# Mutating an antibody Fv against a Xanthobacter cupin protein

The target is the (S)-ureidoglycine aminohydrolase cupin domain-containing protein from Xanthobacter.

Target sequence (residues cited without a prefix): MMPMRHRIREAAMTVRSIRFDPRPAVEAASSTTVHEWYQDRTGAFSAGFWASHPCEIAVTYEEDEFCVLIEGTVELTDASGHTETYEAGASFLIPSGFTGTWKSVTAVRKFYVVHLPKAPAAQTSTG

Starting Fv (heavy chain H: and light chain L:, each numbered sequentially): VH: QVQLLESGAELARPGASVKLSCKASGYLFTFFKMQWVRQRPGQGLEWIGAIIPRAERTRYSQKFKGKATLTADTSSSTASMQLSSLASEDSAVYYCARLFQGLDYWGQGTSVTVSS VL: DIQMTQSPSSLSASLGGKVTITCKANQDIIKFLAWYQHKPGKGPRLLIYYASKLFSGISSRFSGSGSGRDYSFSISNLEPEDAATYYCLQYLKSPYTFGGGTKLEIK

All structures are computed, and every verdict on binding is a prediction drawn from scoring the modeled interface, not a measurement.

## Trial 1: H:L28F/H:T30R

In CDR-H1, H:L28 lies against the target's V34 and E36, and H:T30 hydrogen-bonds to E36. The double mutant is expected to be a stronger binder than the start and becomes the reference, the best design so far. H:F28 keeps the same partners, while H:R30 forms a salt bridge with E36 and a hydrogen bond with Q39. Arginine's reach and charge plausibly suit this polar pair, although neither mutation is tested alone.

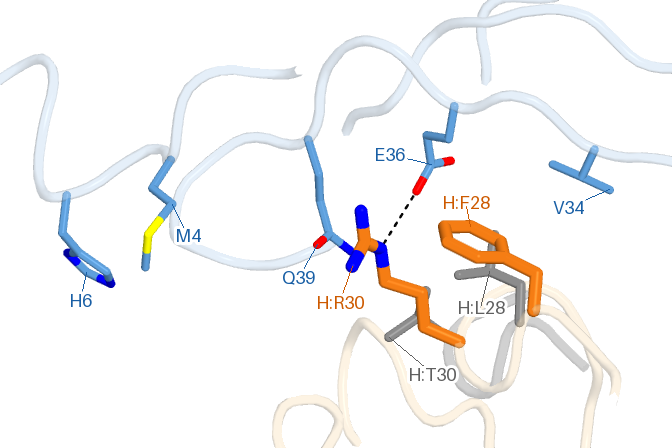
H:L28F/H:T30R near V34, E36 and Q39, with old side chains in gray, new ones in orange and target residues in blue. In every panel, a dashed line is a polar contact in that particular model; the text follows the consensus of the predictions, so the two can differ.

## Trial 2: H:R54Y/L:S94V

In the reference, H:R54 of CDR-H2 forms a salt bridge with E63, and L:S94 of CDR-L3 touches the target's C-terminal G127. The pair of mutations is predicted to be harmful and is dropped. No reliable pose emerges, so the new contacts are unknown. Tyrosine cannot replace the charge pairing with E63, which is one possible cause.

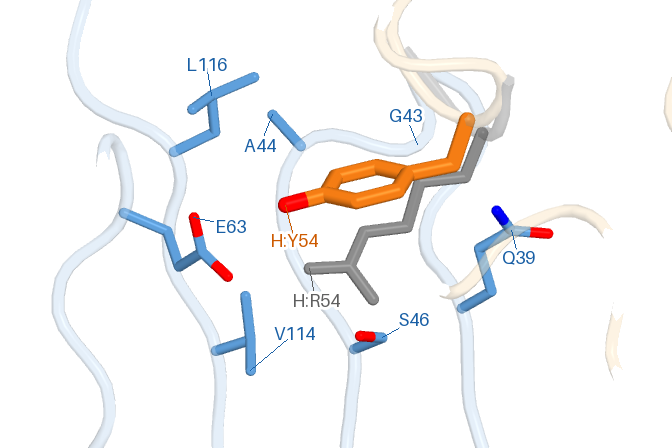
H:R54Y with target residues including Q39, G43, E63 and V114.

## Trial 3: H:R54L/H:A55Y

H:R54 pairs with E63, and its small neighbor H:A55 grazes T42, G43 and L116. This variant is far inferior by the score, and the reference stands. The model cannot place it with confidence. Loss of the salt bridge, crowding by the tyrosine, or both could be responsible.

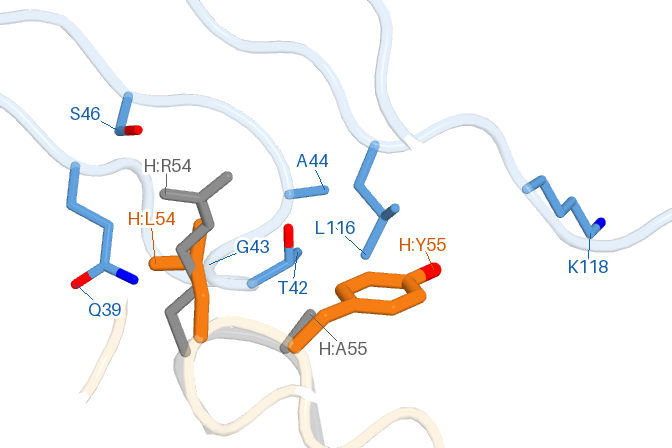
H:R54L/H:A55Y near T42, G43 and L116.

## Trial 4: H:F28V/H:F32Y/H:K33R/H:F100G

H:F28 covers V34 and E36, and H:F32 brushes T32. H:K33 bonds to the T60 backbone and pairs with E62, while H:F100 of CDR-H3 rests on T32 and I57. Together the mutations are expected to reduce affinity greatly and are discarded. The pose is uncertain and no single cause can be assigned, though valine and glycine remove much nonpolar surface.

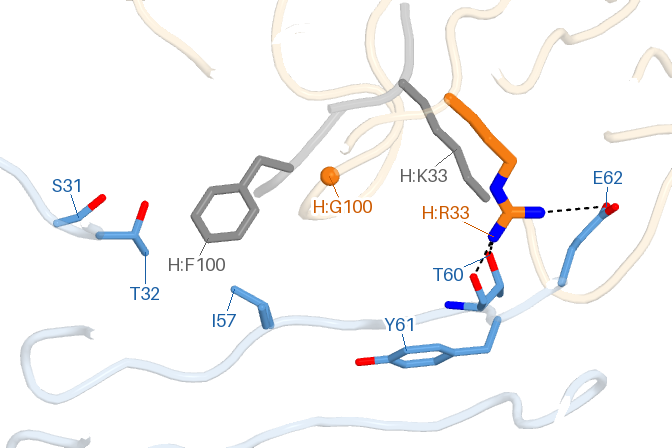
H:K33R and H:F100G near T32, I57, T60 and E62.

## Trial 5: L:Y50L

L:Y50 of CDR-L2 contacts E56, A58 and T101. With leucine here, the design is expected to be a much stronger binder, and it becomes the reference. L:L50 keeps E56 and A58 and trades T101 for I57; elsewhere, H:R59 loses contact with G127. A branched aliphatic side chain probably fits this strand, with its hydrophobic I57, better than a long, flat ring does.

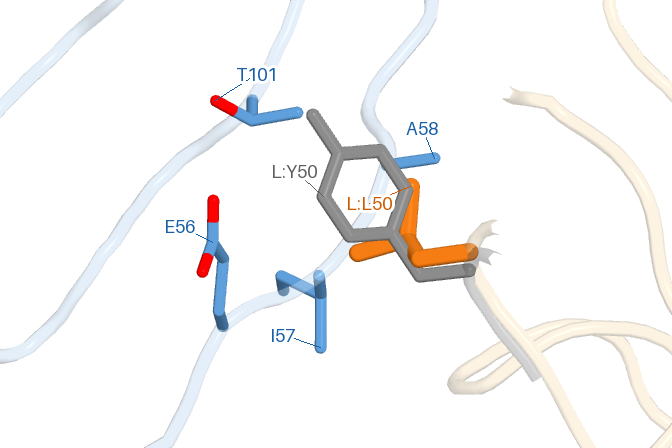
L:Y50L beside E56, I57, A58 and T101.

## Trial 6: H:R57F

H:R57 of CDR-H2 lies along L116 and A119 and hydrogen-bonds to the P117 backbone. The mutation is predicted to be harmless but brings no gain, so the reference is unchanged. H:F57 rests on E62 and L116, while H:I52 loses its L116 contact. The arginine's charge and hydrogen bond appear dispensable when nonpolar contact takes their place.

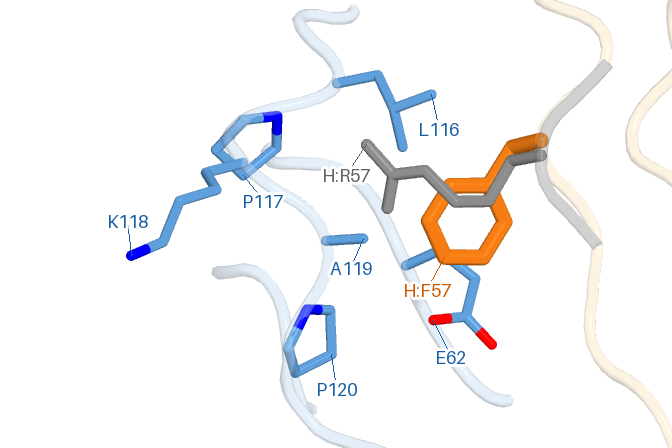
H:R57F near E62, L116, P117 and A119.

## Trial 7: H:R57V/H:F100V

H:R57 contacts L116, P117 and A119, and H:F100 sits against T32 and I57. The double valine variant is inferior by the score and is not kept. H:V57 retains L116, but H:V100 only skims I57 and A58. Since trial 6 shows that the arginine can be replaced, the loss of the large ring at H:100 is the likelier cause.

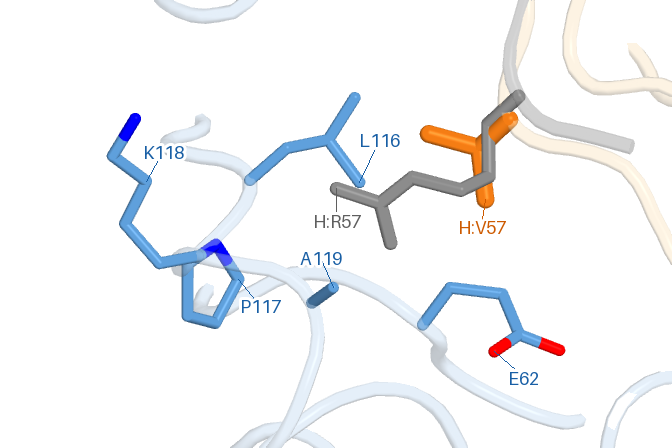
H:R57V near E62, L116, P117 and A119.

## Trial 8: H:K33R/H:R54Y/H:R57A/L:Y91L

H:K33 engages T60 and E62, H:R54 pairs with E63, H:R57 lies along L116 and A119, and L:Y91 of CDR-L3 covers A58. A much weaker binder is expected from this set, and the reference stays. H:R33 now pairs with E63, while H:Y54 meets Q39, G43 and V114. H:A57 and L:L91 hardly reach the target, and H:I52 loses E62. Weaker engagement of E62 and thinner packing may both contribute.

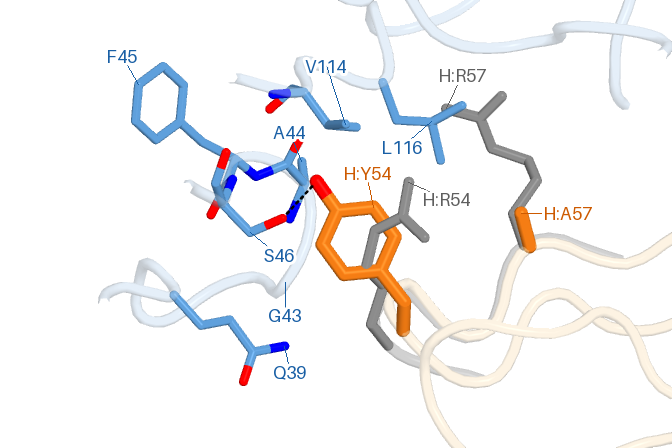
H:R54Y and H:R57A near Q39, G43, V114 and L116.

## Trial 9: H:F28L/L:L50Y

H:F28 contacts V34 and E36, and L:L50 spans E56, I57 and A58; both mutations restore starting residues. The reversion is predicted to be very harmful and is rejected. H:L28 touches only V34, and L:Y50 sits on A58 and T101, away from I57. Trial 5 suggests that the light-chain change could explain much of the loss.

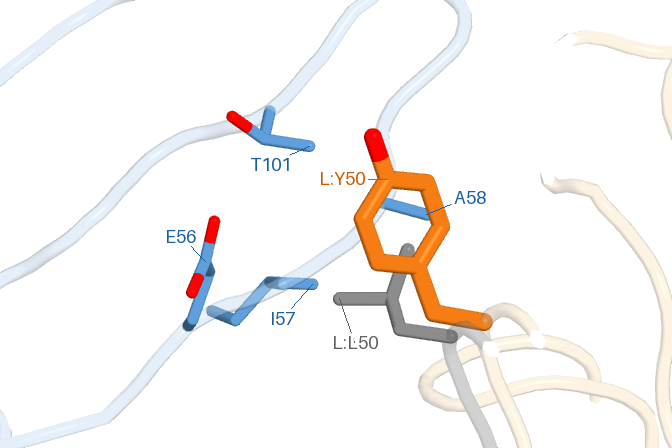
L:L50Y beside E56, I57, A58 and T101.

## Trial 10: H:F28I/H:F31L/H:F32L/L:Y91H

H:F28 lies on V34 and E36, and H:F31 on V34, W50 and Y112. H:F32 grazes T32, and L:Y91 covers A58. By the score the variant is about level with the reference, which is retained. H:I28 and H:L31 keep only V34, H:L32 makes no lasting contact, and L:H91 just reaches A58. H:K33 exchanges its T60 bond for closer packing on E62, and L:F32 gains V59. The contacts do not readily explain why so much lost packing is tolerated.

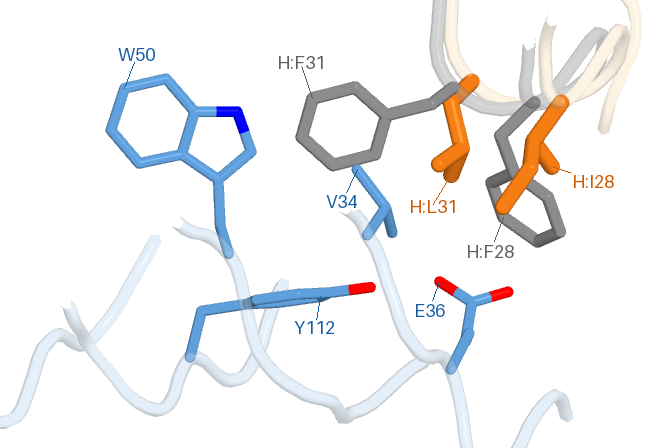
H:F28I and H:F31L near V34, E36, W50 and Y112.

## Trial 11: H:R59Y/L:L50P

H:R59 of CDR-H2 forms a salt bridge with E62, and L:L50 lies across E56 to A58. These mutations are expected to reduce affinity and are not carried forward. H:Y59 only brushes E62 and the target's tail, L:P50 scarcely touches E56, and L:K53 loses packing on E56. L:Y49 picks up I57 and the A58 backbone, apparently too little to offset the lost charge pair and leucine contacts.

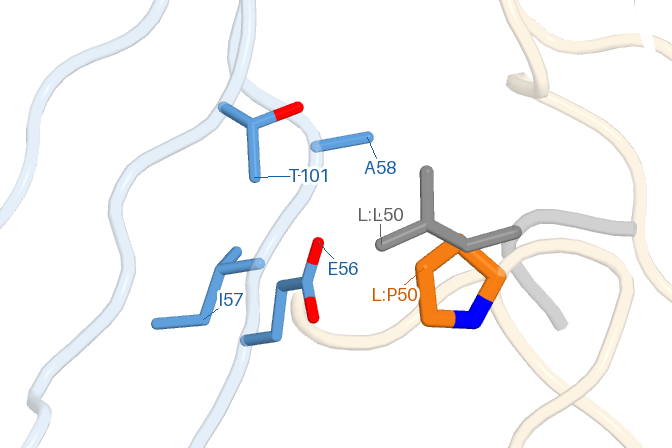
L:L50P beside E56, I57, A58 and T101.

## Trial 12: H:R30I/H:I52L/H:R59K/L:Y49W

H:R30 engages E36 and Q39, H:I52 contacts E62 and L116, and H:R59 pairs with E62. The framework residue L:Y49 lightly touches E56. The combination is far inferior by the score and is set aside. It yields no dependable pose. Isoleucine cannot make the polar bonds of H:R30, but any of the mutations could contribute.

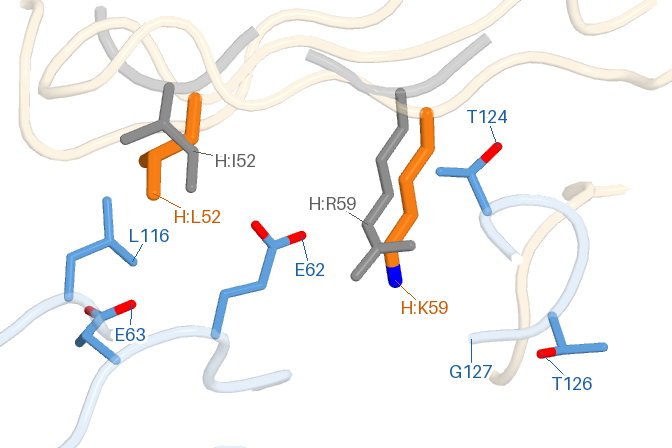
H:I52L and H:R59K with E62, E63, L116 and the target's C-terminal residues.

## Trial 13: L:Y49W

L:Y49, at the margin of the interface by E56, is now mutated alone. Tryptophan is predicted to be very harmful, and the tyrosine stays. L:W49 presses on E56 and I57, and H:Q101 gains a hydrogen bond to the E56 backbone, but L:L50 loses I57. The bulky indole may displace a better-fitting neighbor despite adding contacts of its own. This mutation could also account for much of the result in trial 12.

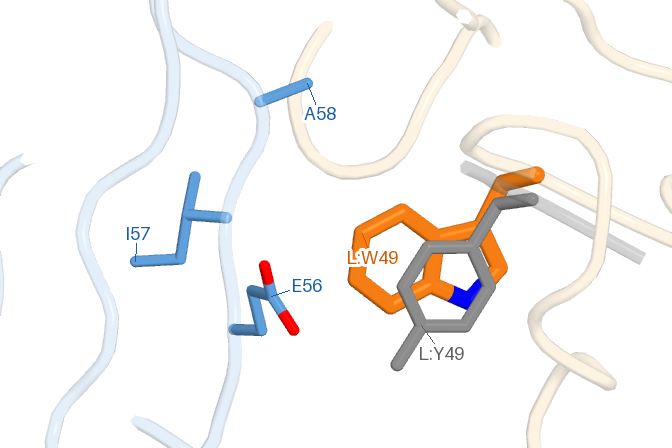
L:Y49W beside E56, I57 and A58.

## Trial 14: L:I30L

L:I30 of CDR-L1 touches A79 in a target loop. Predicted affinity is essentially unchanged with leucine, and the mutation is not adopted. L:L30 makes the same contact, suggesting that this small nonpolar site is indifferent to where the side chain branches.

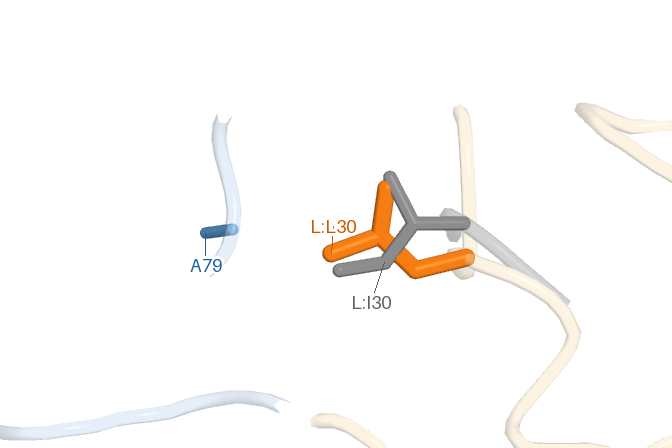
L:I30L next to A79.

## Trial 15: L:L50Q

L:L50 rests on E56, I57 and A58. The glutamine variant is expected to be a much weaker binder, so leucine remains. L:Q50 hydrogen-bonds to E56 and the A58 backbone but leaves I57, which H:Q101 now contacts. The new bonds probably fail to repay the cost of desolvating an amide. Leucine is the only residue tried at L:50 that packs against I57.

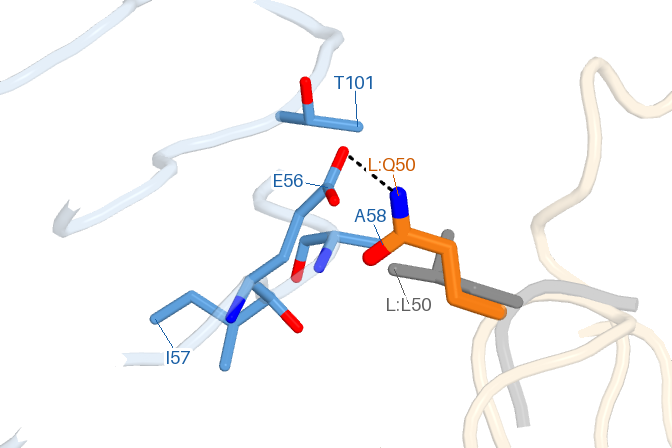
L:L50Q beside E56, I57, A58 and T101.

## Trial 16: H:F31W/H:I52L/H:R57V/H:Q101M

H:F31 sits on V34, W50 and Y112, and H:I52 on E62 and L116. H:R57 contacts L116, P117 and A119, while H:Q101 of CDR-H3 grazes I57. The set is expected to enhance affinity and becomes the reference.

H:W31 keeps the same partners with a larger ring, H:L52 lies on E62 and E63, H:V57 meets E62 and L116, and H:M101 skims S31, C55 and I57. Elsewhere, H:K33, H:R54 and L:F32 add packing on E62, V114 and T101, respectively, while L:L50 gives up A58 but holds I57. Closer packing overall is a plausible reason, though no one mutation can be credited.

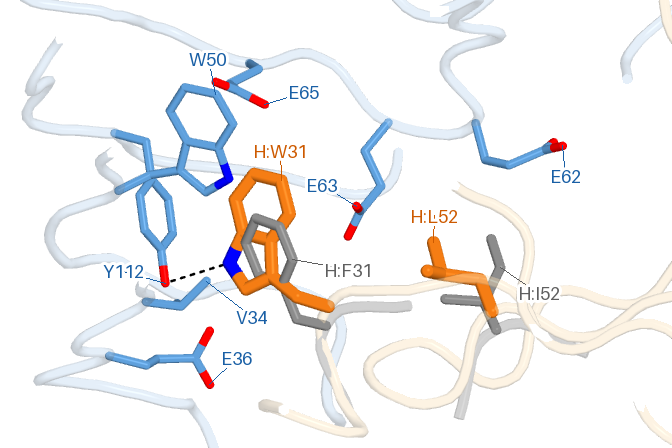
H:F31W and H:I52L near V34, W50, Y112, E62 and E63.

## Trial 17: H:W31R/H:F32Y/H:R54L/H:M101N

H:W31 covers V34, W50 and Y112, and H:R54 pairs with E63 and touches V114. H:F32 and H:M101 make only glancing contacts, near T32 and I57. The variant is predicted to be a far weaker binder and is discarded. H:R31 pairs with E65 and keeps Y112, but it leaves V34 and W50 and approaches the positive K110. H:L54 loses the salt bridge, H:L52 loses E63, and H:Y32 and H:N101 remain marginal. Charge repulsion, lost hydrophobic contact and the release of E63 are all likely costs.

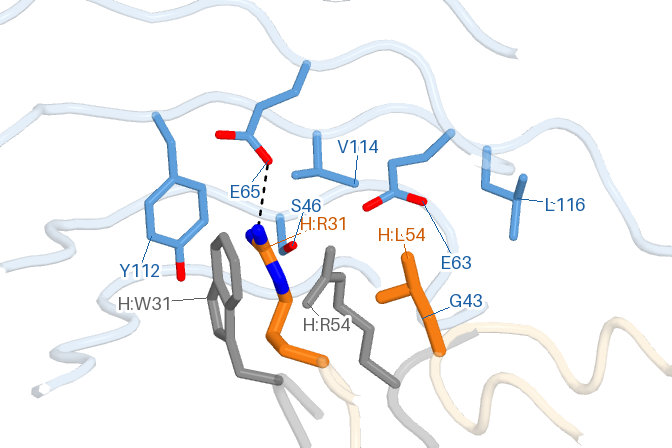
H:W31R and H:R54L near E63, E65, Y112 and V114.

## Final design

The best design is that of trial 16, which carries H:L28F/H:T30R/H:F31W/H:I52L/H:R57V/H:Q101M/L:Y50L. It is far superior to the start by the score, and its interface is modeled with confidence.

Final sequence: VH: QVQLLESGAELARPGASVKLSCKASGYFFRWFKMQWVRQRPGQGLEWIGAILPRAEVTRYSQKFKGKATLTADTSSSTASMQLSSLASEDSAVYYCARLFMGLDYWGQGTSVTVSS VL: DIQMTQSPSSLSASLGGKVTITCKANQDIIKFLAWYQHKPGKGPRLLIYLASKLFSGISSRFSGSGSGRDYSFSISNLEPEDAATYYCLQYLKSPYTFGGGTKLEIK

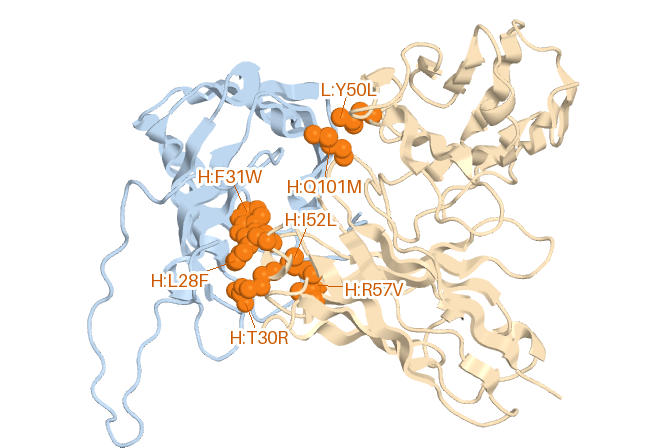
The final complex, with the target in pale blue, the binder in pale orange and side chains that differ from the start as orange spheres.

## What the target wants from a binder

Along the target's E56 to A58 strand, the predictions favor leucine at L:50, packed against I57; this is the clearest single-residue gain. It is supported by L:K53 pairing with E56, by L:F32 and L:Y91 on A58, and by a large ring at H:100 on T32 and I57.

The acidic residues favor positive partners: H:R30 for E36, H:K33 and H:R59 for E62, and H:R54 for E63. Every variant that replaces one of these is predicted to be weaker, although each also carries other mutations.

The patch of V34, W50 and Y112 suits hydrophobic residues at H:28 and H:31. The best design has phenylalanine and tryptophan there, but aliphatic residues are tolerated in one combination. H:57 accepts nonpolar side chains that reach L116, and L:30 takes either isoleucine or leucine.

The predictions argue against tyrosine or glutamine at L:50 and tryptophan at L:49. Less directly, they disfavor proline at L:50, a small residue at H:100 and a positive charge at H:31, near K110. Added hydrogen bonds or contacts do not appear to help when they cost a well-fitted hydrophobic contact.